The starting design was a 93-residue minibinder that laid two helices against a CHASE3 domain-containing protein from Pseudomonadota. The structures and binding changes described here were all computed, with nothing measured at the bench.

Target sequence: MHLKAKLKIYYFTAIFSVFFAIAGFSYNTWRMEVTEDNNNIRTAAFEVIIVLAELEQVIYAAHYDQNESEGNPRVGWVKVGLASDLSALVGPEIENSMKKVTAEWSDASPYLTDRDTNVKPLIDSITEVRMKIKHVLKTLD

Starting binder: SEIEKELKITEKELKAWRRLYRNLQEQVKELKRIIRLKRQALRNTPRRNTQQRKKIKFILKVVIARLQQTQAETRAAKKEVERLEAREKILKS

The binder's first helix rested Asn23, Glu26, Gln27, Glu30 and Leu31 along the target's Arg74, Val75, Trp77, Val78 and Leu82, while its Lys38 formed a salt bridge with the target's Glu47. On the second helix, Lys55, Phe58, Ile59 and Val62 covered a patch including the target's Thr43, Leu86 and Leu89. The binder's Arg66 paired with the target's Asp85 and hydrogen-bonded to the backbone of Gly81.

Each trial made one mutation in the binder and was compared with the baseline, the best design up to that point.

With Lys55Leu, the first trial, predicted binding came out far weaker than for the starting design. Lys55, on the second helix, had leaned against the target's Thr43, and with leucine there the binder had no reliable placement. Lysine offers a flexible carbon chain with a charged, water-loving tip, a combination that may suit this polar spot better than a branched hydrocarbon.

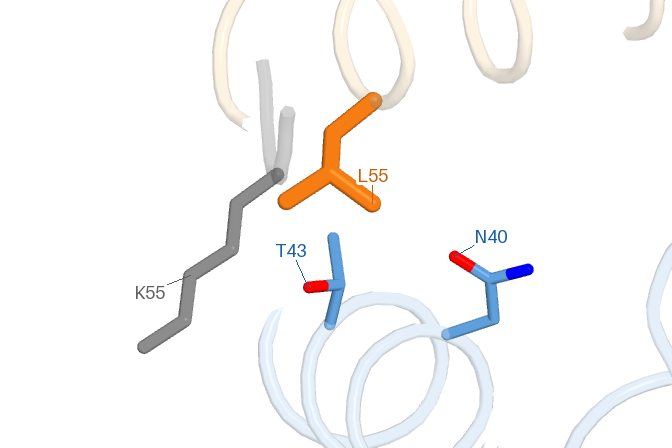
Lys55Leu beside the target's Asn40 and Thr43, with the old side chain in gray, the new one in orange and target residues in blue. Here and below, any dashes link polar atoms that lie close in one sampled model; some don't hold up in repeat predictions, and the text doesn't count them.

With Arg83Asn, the binder was predicted to hold the target about as well as before. Neither side chain at this second-helix position made a lasting contact. The pose moved, but the positive charge seemed dispensable, and the baseline stayed as it was.

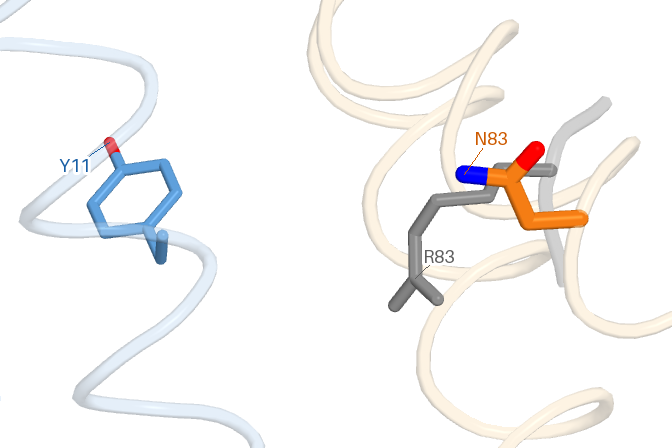
Arg83Asn, shown with the target's Tyr11.

Carrying Asn23Trp, the modelled complex appeared much less stable. Asn23, on the first helix, had touched the target's Arg74. Tryptophan kept that contact and added Trp77, and as the pose shifted, the binder's Lys61 and Val62 reached the target's Trp30. These additions do not explain the loss, a useful reminder that touching more of a target need not mean fitting it better.

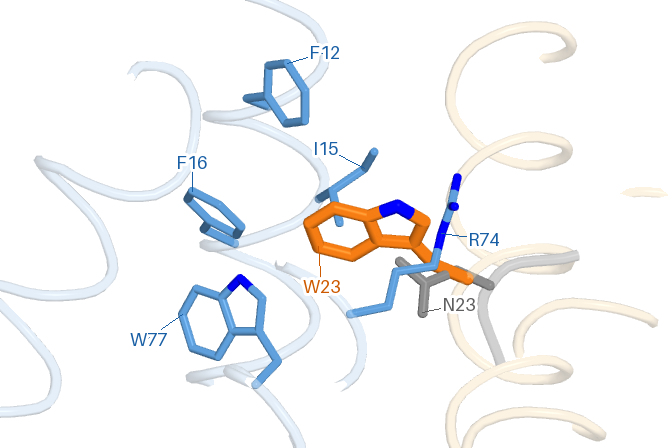
Asn23Trp with the target's Phe12, Ile15, Phe16, Arg74 and Trp77, the old binder laid onto the new pose.

As I read the prediction, Arg83Lys was a non-event for binding. The pose shifted, but lysine found no steady partner on the target, just as arginine had not. Keeping the charge at position 83 made no more difference than removing it, so arginine remained.

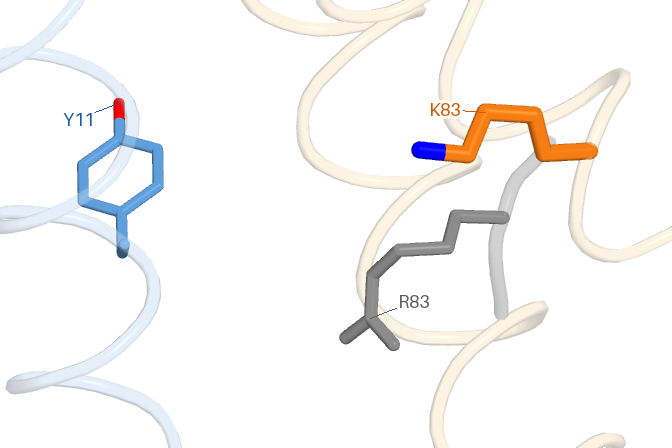
Arg83Lys, shown with the target's Tyr11.

With Phe58Ile, computed binding came out far below the baseline. The ring of Phe58 had stretched from the second helix across the target's Asn40, Thr43, Ala44 and Leu89, and the variant could not be docked with confidence. In this design, the smaller isoleucine presumably covered too little of that surface.

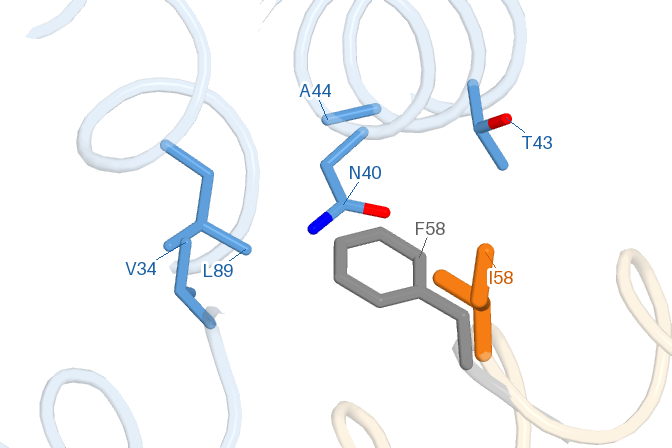
Phe58Ile with the target's Val34, Asn40, Thr43, Ala44 and Leu89, the variant laid onto the earlier design's pose.

With Ala65Asn, the binder was expected to grip the target more avidly. Ala65, on the second helix, had only grazed the target's Trp30, and asparagine made no steady contact at all, so direct contacts do not account for the gain. The pose did shift, perhaps into a more comfortable fit. Asn65 was carried forward in the new baseline.

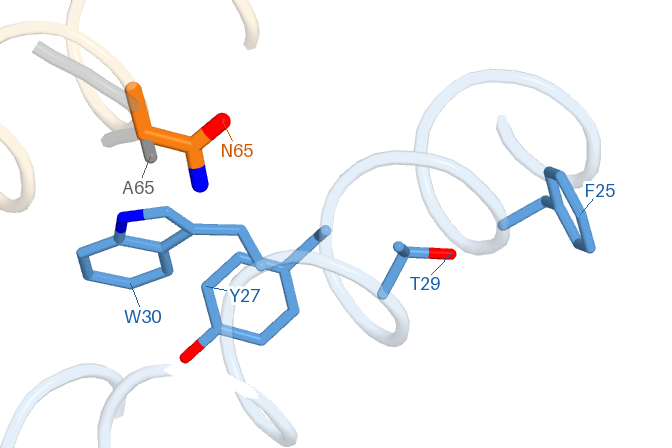
Ala65Asn among the target's Phe25, Tyr27, Thr29 and Trp30.

Carrying Ile59Leu, the predicted complex looked as stable as the baseline. Despite a change in pose, leucine sat against the target's Thr43 and Glu47 as isoleucine had. The two are equally large and hydrophobic, and this second-helix site seemed indifferent to where the side chain branched. Ile59 stayed.

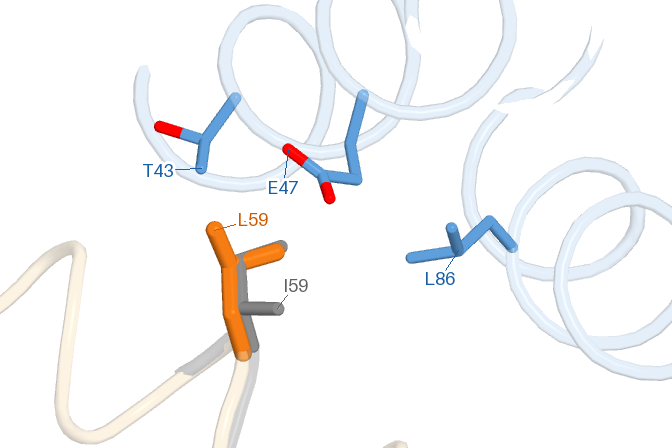
Ile59Leu with the target's Thr43, Glu47 and Leu86.

Lys55Leu, now tried alongside Asn65, was to my eye a heavy loss for predicted binding. Where lysine had rested on the target's Thr43, leucine again left the binder without a convincing pose. The change at position 65 had not made this swap any more tolerable.

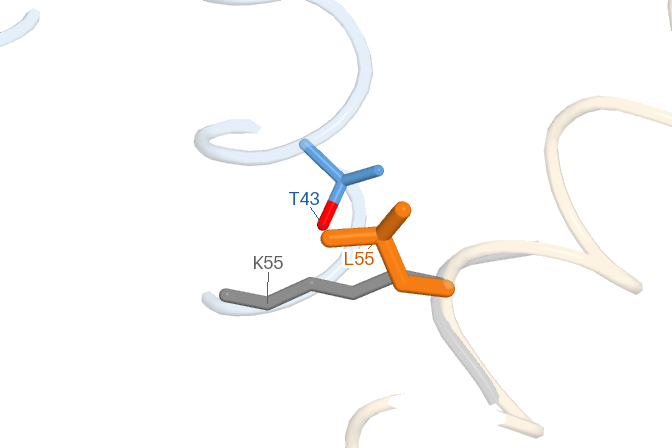
Lys55Leu near the target's Thr43, the variant laid onto the earlier design's pose.

With Glu26Asp, modelled binding came out about level with the baseline. Glu26, on the first helix, had lain against the target's Arg74. The shorter aspartate kept that contact and formed a salt bridge with it in a shifted pose. Surface charge pairs compete with water and often bring little net benefit, which may be why this one did not help. Glu26 was retained.

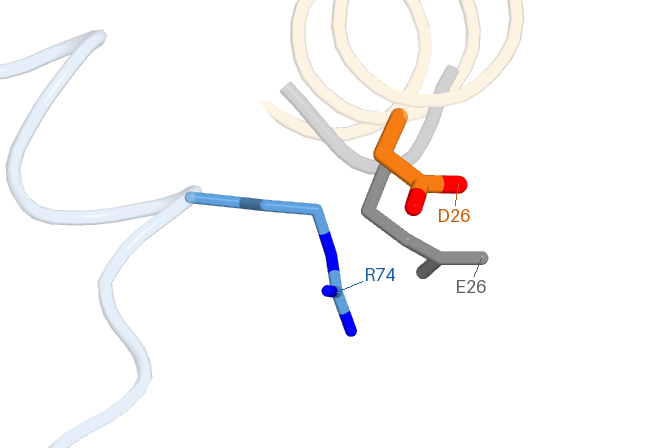
Glu26Asp next to the target's Arg74.

With Lys55Ile, the binder was predicted to hold the target far less avidly. Lysine's contact with the target's Thr43 gave way to a complex with no trustworthy arrangement. Isoleucine branches differently from leucine but fared just as poorly, suggesting that what both lack, lysine's charge or reach, mattered here.

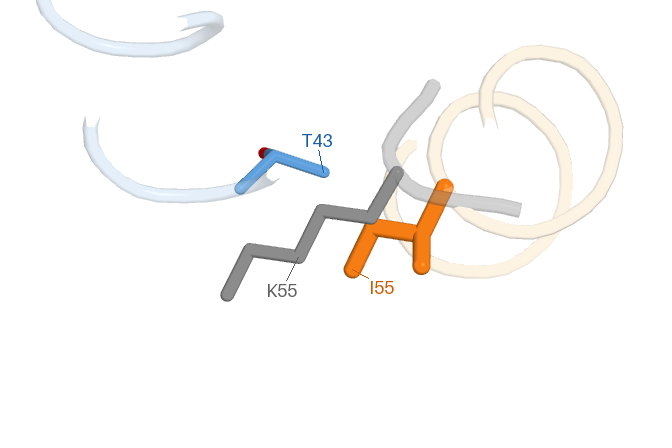
Lys55Ile next to the target's Thr43.

Carrying Phe58Ile, this time with Asn65 in place, the computed complex appeared more stable than the baseline. Isoleucine kept phenylalanine's contact with the target's Asn40, gave up Thr43, Ala44 and Leu89, and picked up Trp30. Elsewhere, the binder's Lys54 formed a salt bridge with the target's Asp37, Lys61 settled against Tyr27, and Val62 reached Asp85.

The smaller side chain may have let the second helix nestle closer to the target's aromatic rings. The same mutation had fared very badly with alanine at position 65, so its value depended on the rest of the binder. The design with both Ile58 and Asn65 became the baseline.

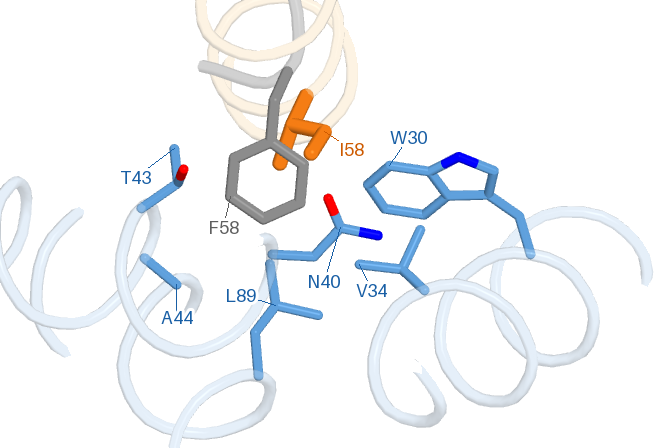
Phe58Ile with the target's Trp30, Val34, Asn40, Thr43, Ala44 and Leu89.

The way I see it, Val62Pro was a major loss for expected binding. Val62 had been tucked against the target's Trp30, Asp85 and Leu86, and the proline variant found no dependable pose. Proline lacks the backbone hydrogen that a helix uses for bonding, so it probably distorted the second helix in the middle of its binding face.

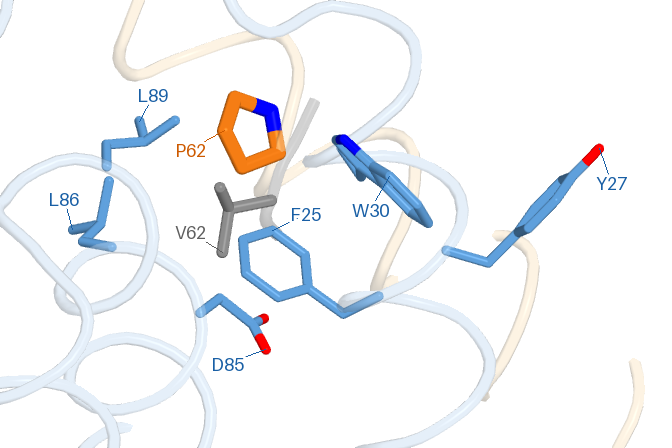
Val62Pro with the target's Phe25, Tyr27, Trp30, Asp85, Leu86 and Leu89.

With Glu30Phe, predicted binding came out much weaker than the baseline. Glu30, on the first helix, had lain across the target's Val75 and Val78. Those greasy neighbors might seem to invite an aromatic ring, yet no credible complex emerged. Either the added bulk or the missing charge could have been responsible.

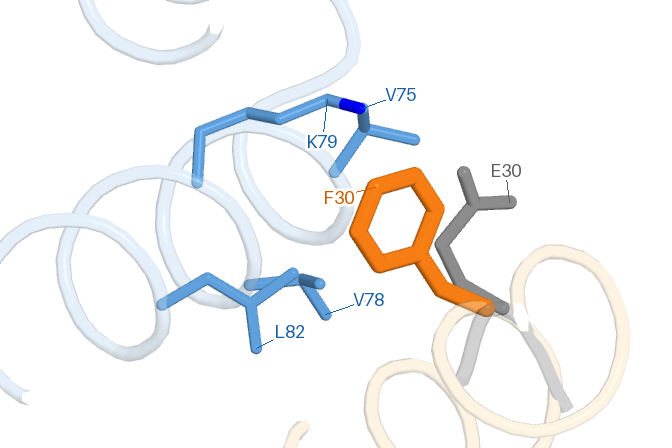
Glu30Phe with the target's Val75, Val78, Lys79 and Leu82, the variant laid onto the earlier design's pose.

With Glu30Thr, the modelled binder was likely to bind far less avidly. Its placement became uncertain once threonine replaced the glutamate on the target's Val75 and Val78. Threonine is small and polar, so excess bulk could not be the whole story at this position. It is also uncharged, and less at home in a helix.

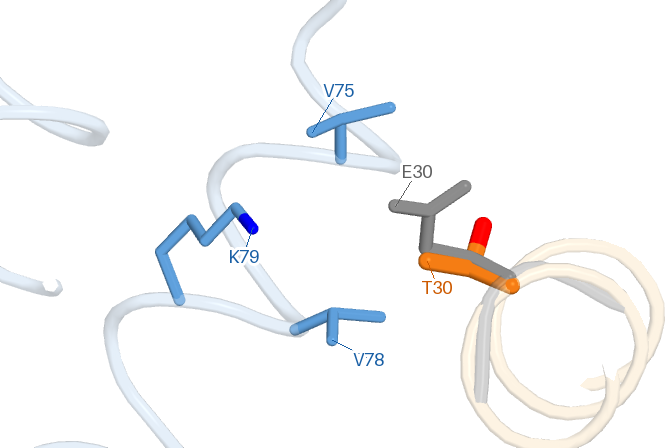
Glu30Thr with the target's Val75, Val78 and Lys79, the variant laid onto the earlier design's pose.

Carrying Asn65Lys, the complex was predicted to be much less stable. In the baseline, Asn65 had come to rest on the target's Tyr27, whereas lysine merely brushed Trp30. The pose shifted, taking the binder's Ile58 off the target's Trp30 and Lys61 off both Tyr27 and Trp30. A new salt bridge from the binder's Glu30 to the target's Lys79 did not compensate. The long, charged side chain probably unsettled the packing against those rings.

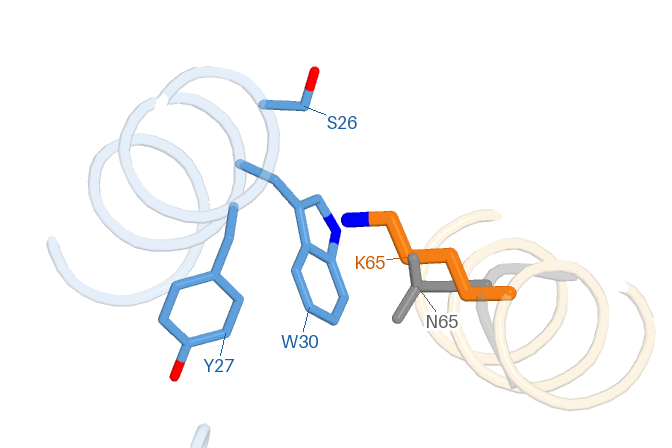
Asn65Lys with the target's Ser26, Tyr27 and Trp30.

I read Glu30Leu as a large loss for computed binding. Leucine favors helices and looks a natural partner for the target's Val75 and Val78, which glutamate had covered, but it yielded no well-defined pose. All three replacements removed a negative charge near the target's Lys79. That seems the likeliest common cause, although the baseline showed no salt bridge there.

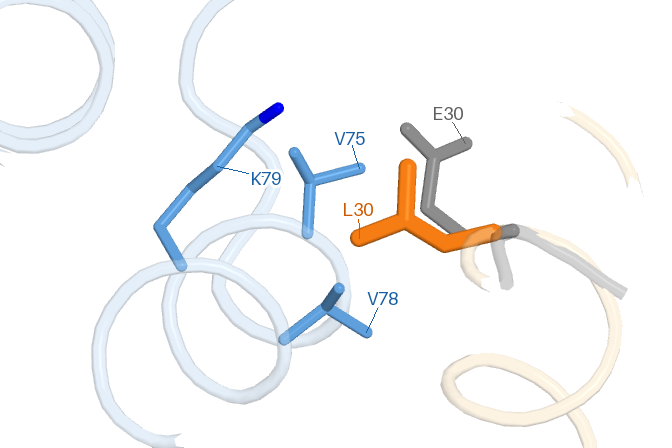
Glu30Leu with the target's Val75, Val78 and Lys79, the variant laid onto the earlier design's pose.

With Ala76Val, modelled binding fell far short of the baseline. Neither residue at this second-helix position held a steady contact with the target. Even so, the pose moved, and the binder lost the packing of Ile58 on the target's Trp30 and of Lys61 on Tyr27 and Trp30. Valine is bulkier and less suited to helices than alanine, so it may have disturbed the interface from a distance.

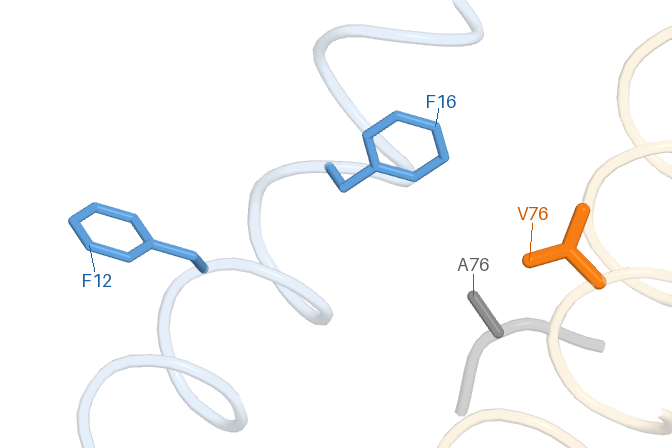
Ala76Val, shown with the target's Phe12 and Phe16.

With Leu20Phe, the binder was expected to bind much as before. Leu20, on the first helix, had no regular partner, while phenylalanine reached the target's Ile9 and Phe12. The binder's Gln69 also met the target's Phe20, and its Ala72 and Glu73 met Phe16. The contacts do not reveal why this extra hydrophobic surface brought no benefit, and the mutation was not kept.

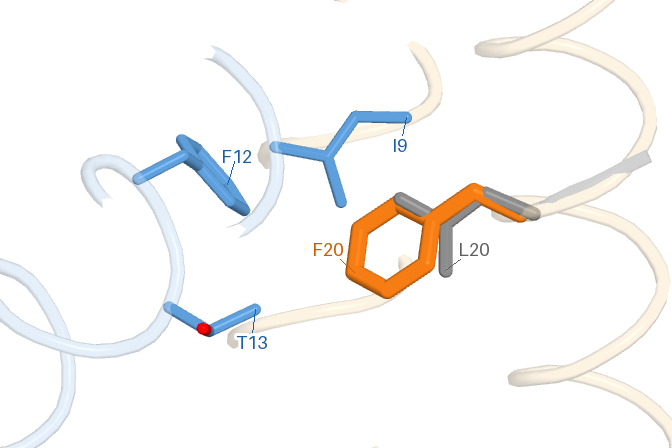
Leu20Phe with the target's Ile9, Phe12 and Thr13.

The best design overall therefore carried Ala65Asn and Phe58Ile. It had a confidently modelled interface and was predicted to bind far better than the starting design.

Final binder: SEIEKELKITEKELKAWRRLYRNLQEQVKELKRIIRLKRQALRNTPRRNTQQRKKIKIILKVVINRLQQTQAETRAAKKEVERLEAREKILKS

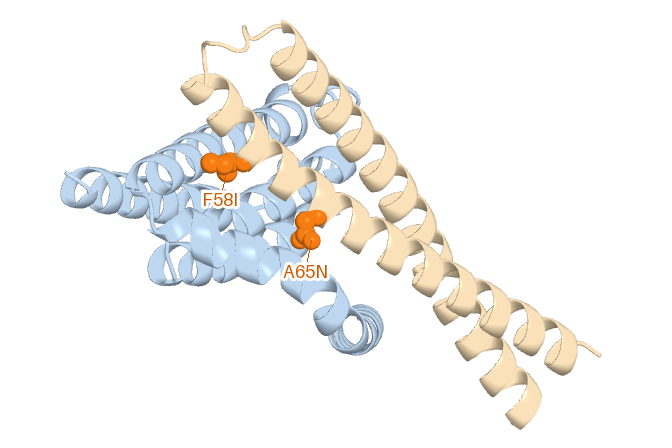
The whole final complex, with the target in pale blue, the binder in pale orange and the side chains that differ from the start as orange spheres.

For this target, the predictions favor a second helix that sits close against the target's Tyr27 and Trp30. That meant a compact hydrophobic isoleucine at binder position 58 together with a small, neutral asparagine at 65, supported by Lys61 and Val62. Position 55 preferred lysine beside the target's Thr43, while 59 accepted either isoleucine or leucine. The binder's Lys38, Lys54 and Arg66 paired with the target's acidic Glu47, Asp37 and Asp85, though none was tested by mutation.

On the first helix, the predictions favor glutamate at 30 over the target's Val75 and Val78, asparagine at 23, and either acidic residue at 26 facing Arg74. Gln27 and Leu31, also untested, completed the packing around the target's Val78. Positions 20 and 83 tolerated the changes tried. The things to avoid are branched hydrocarbons at 55, uncharged replacements at 30, tryptophan at 23, proline at 62, lysine at 65, valine at 76, and isoleucine at 58 while 65 is still alanine.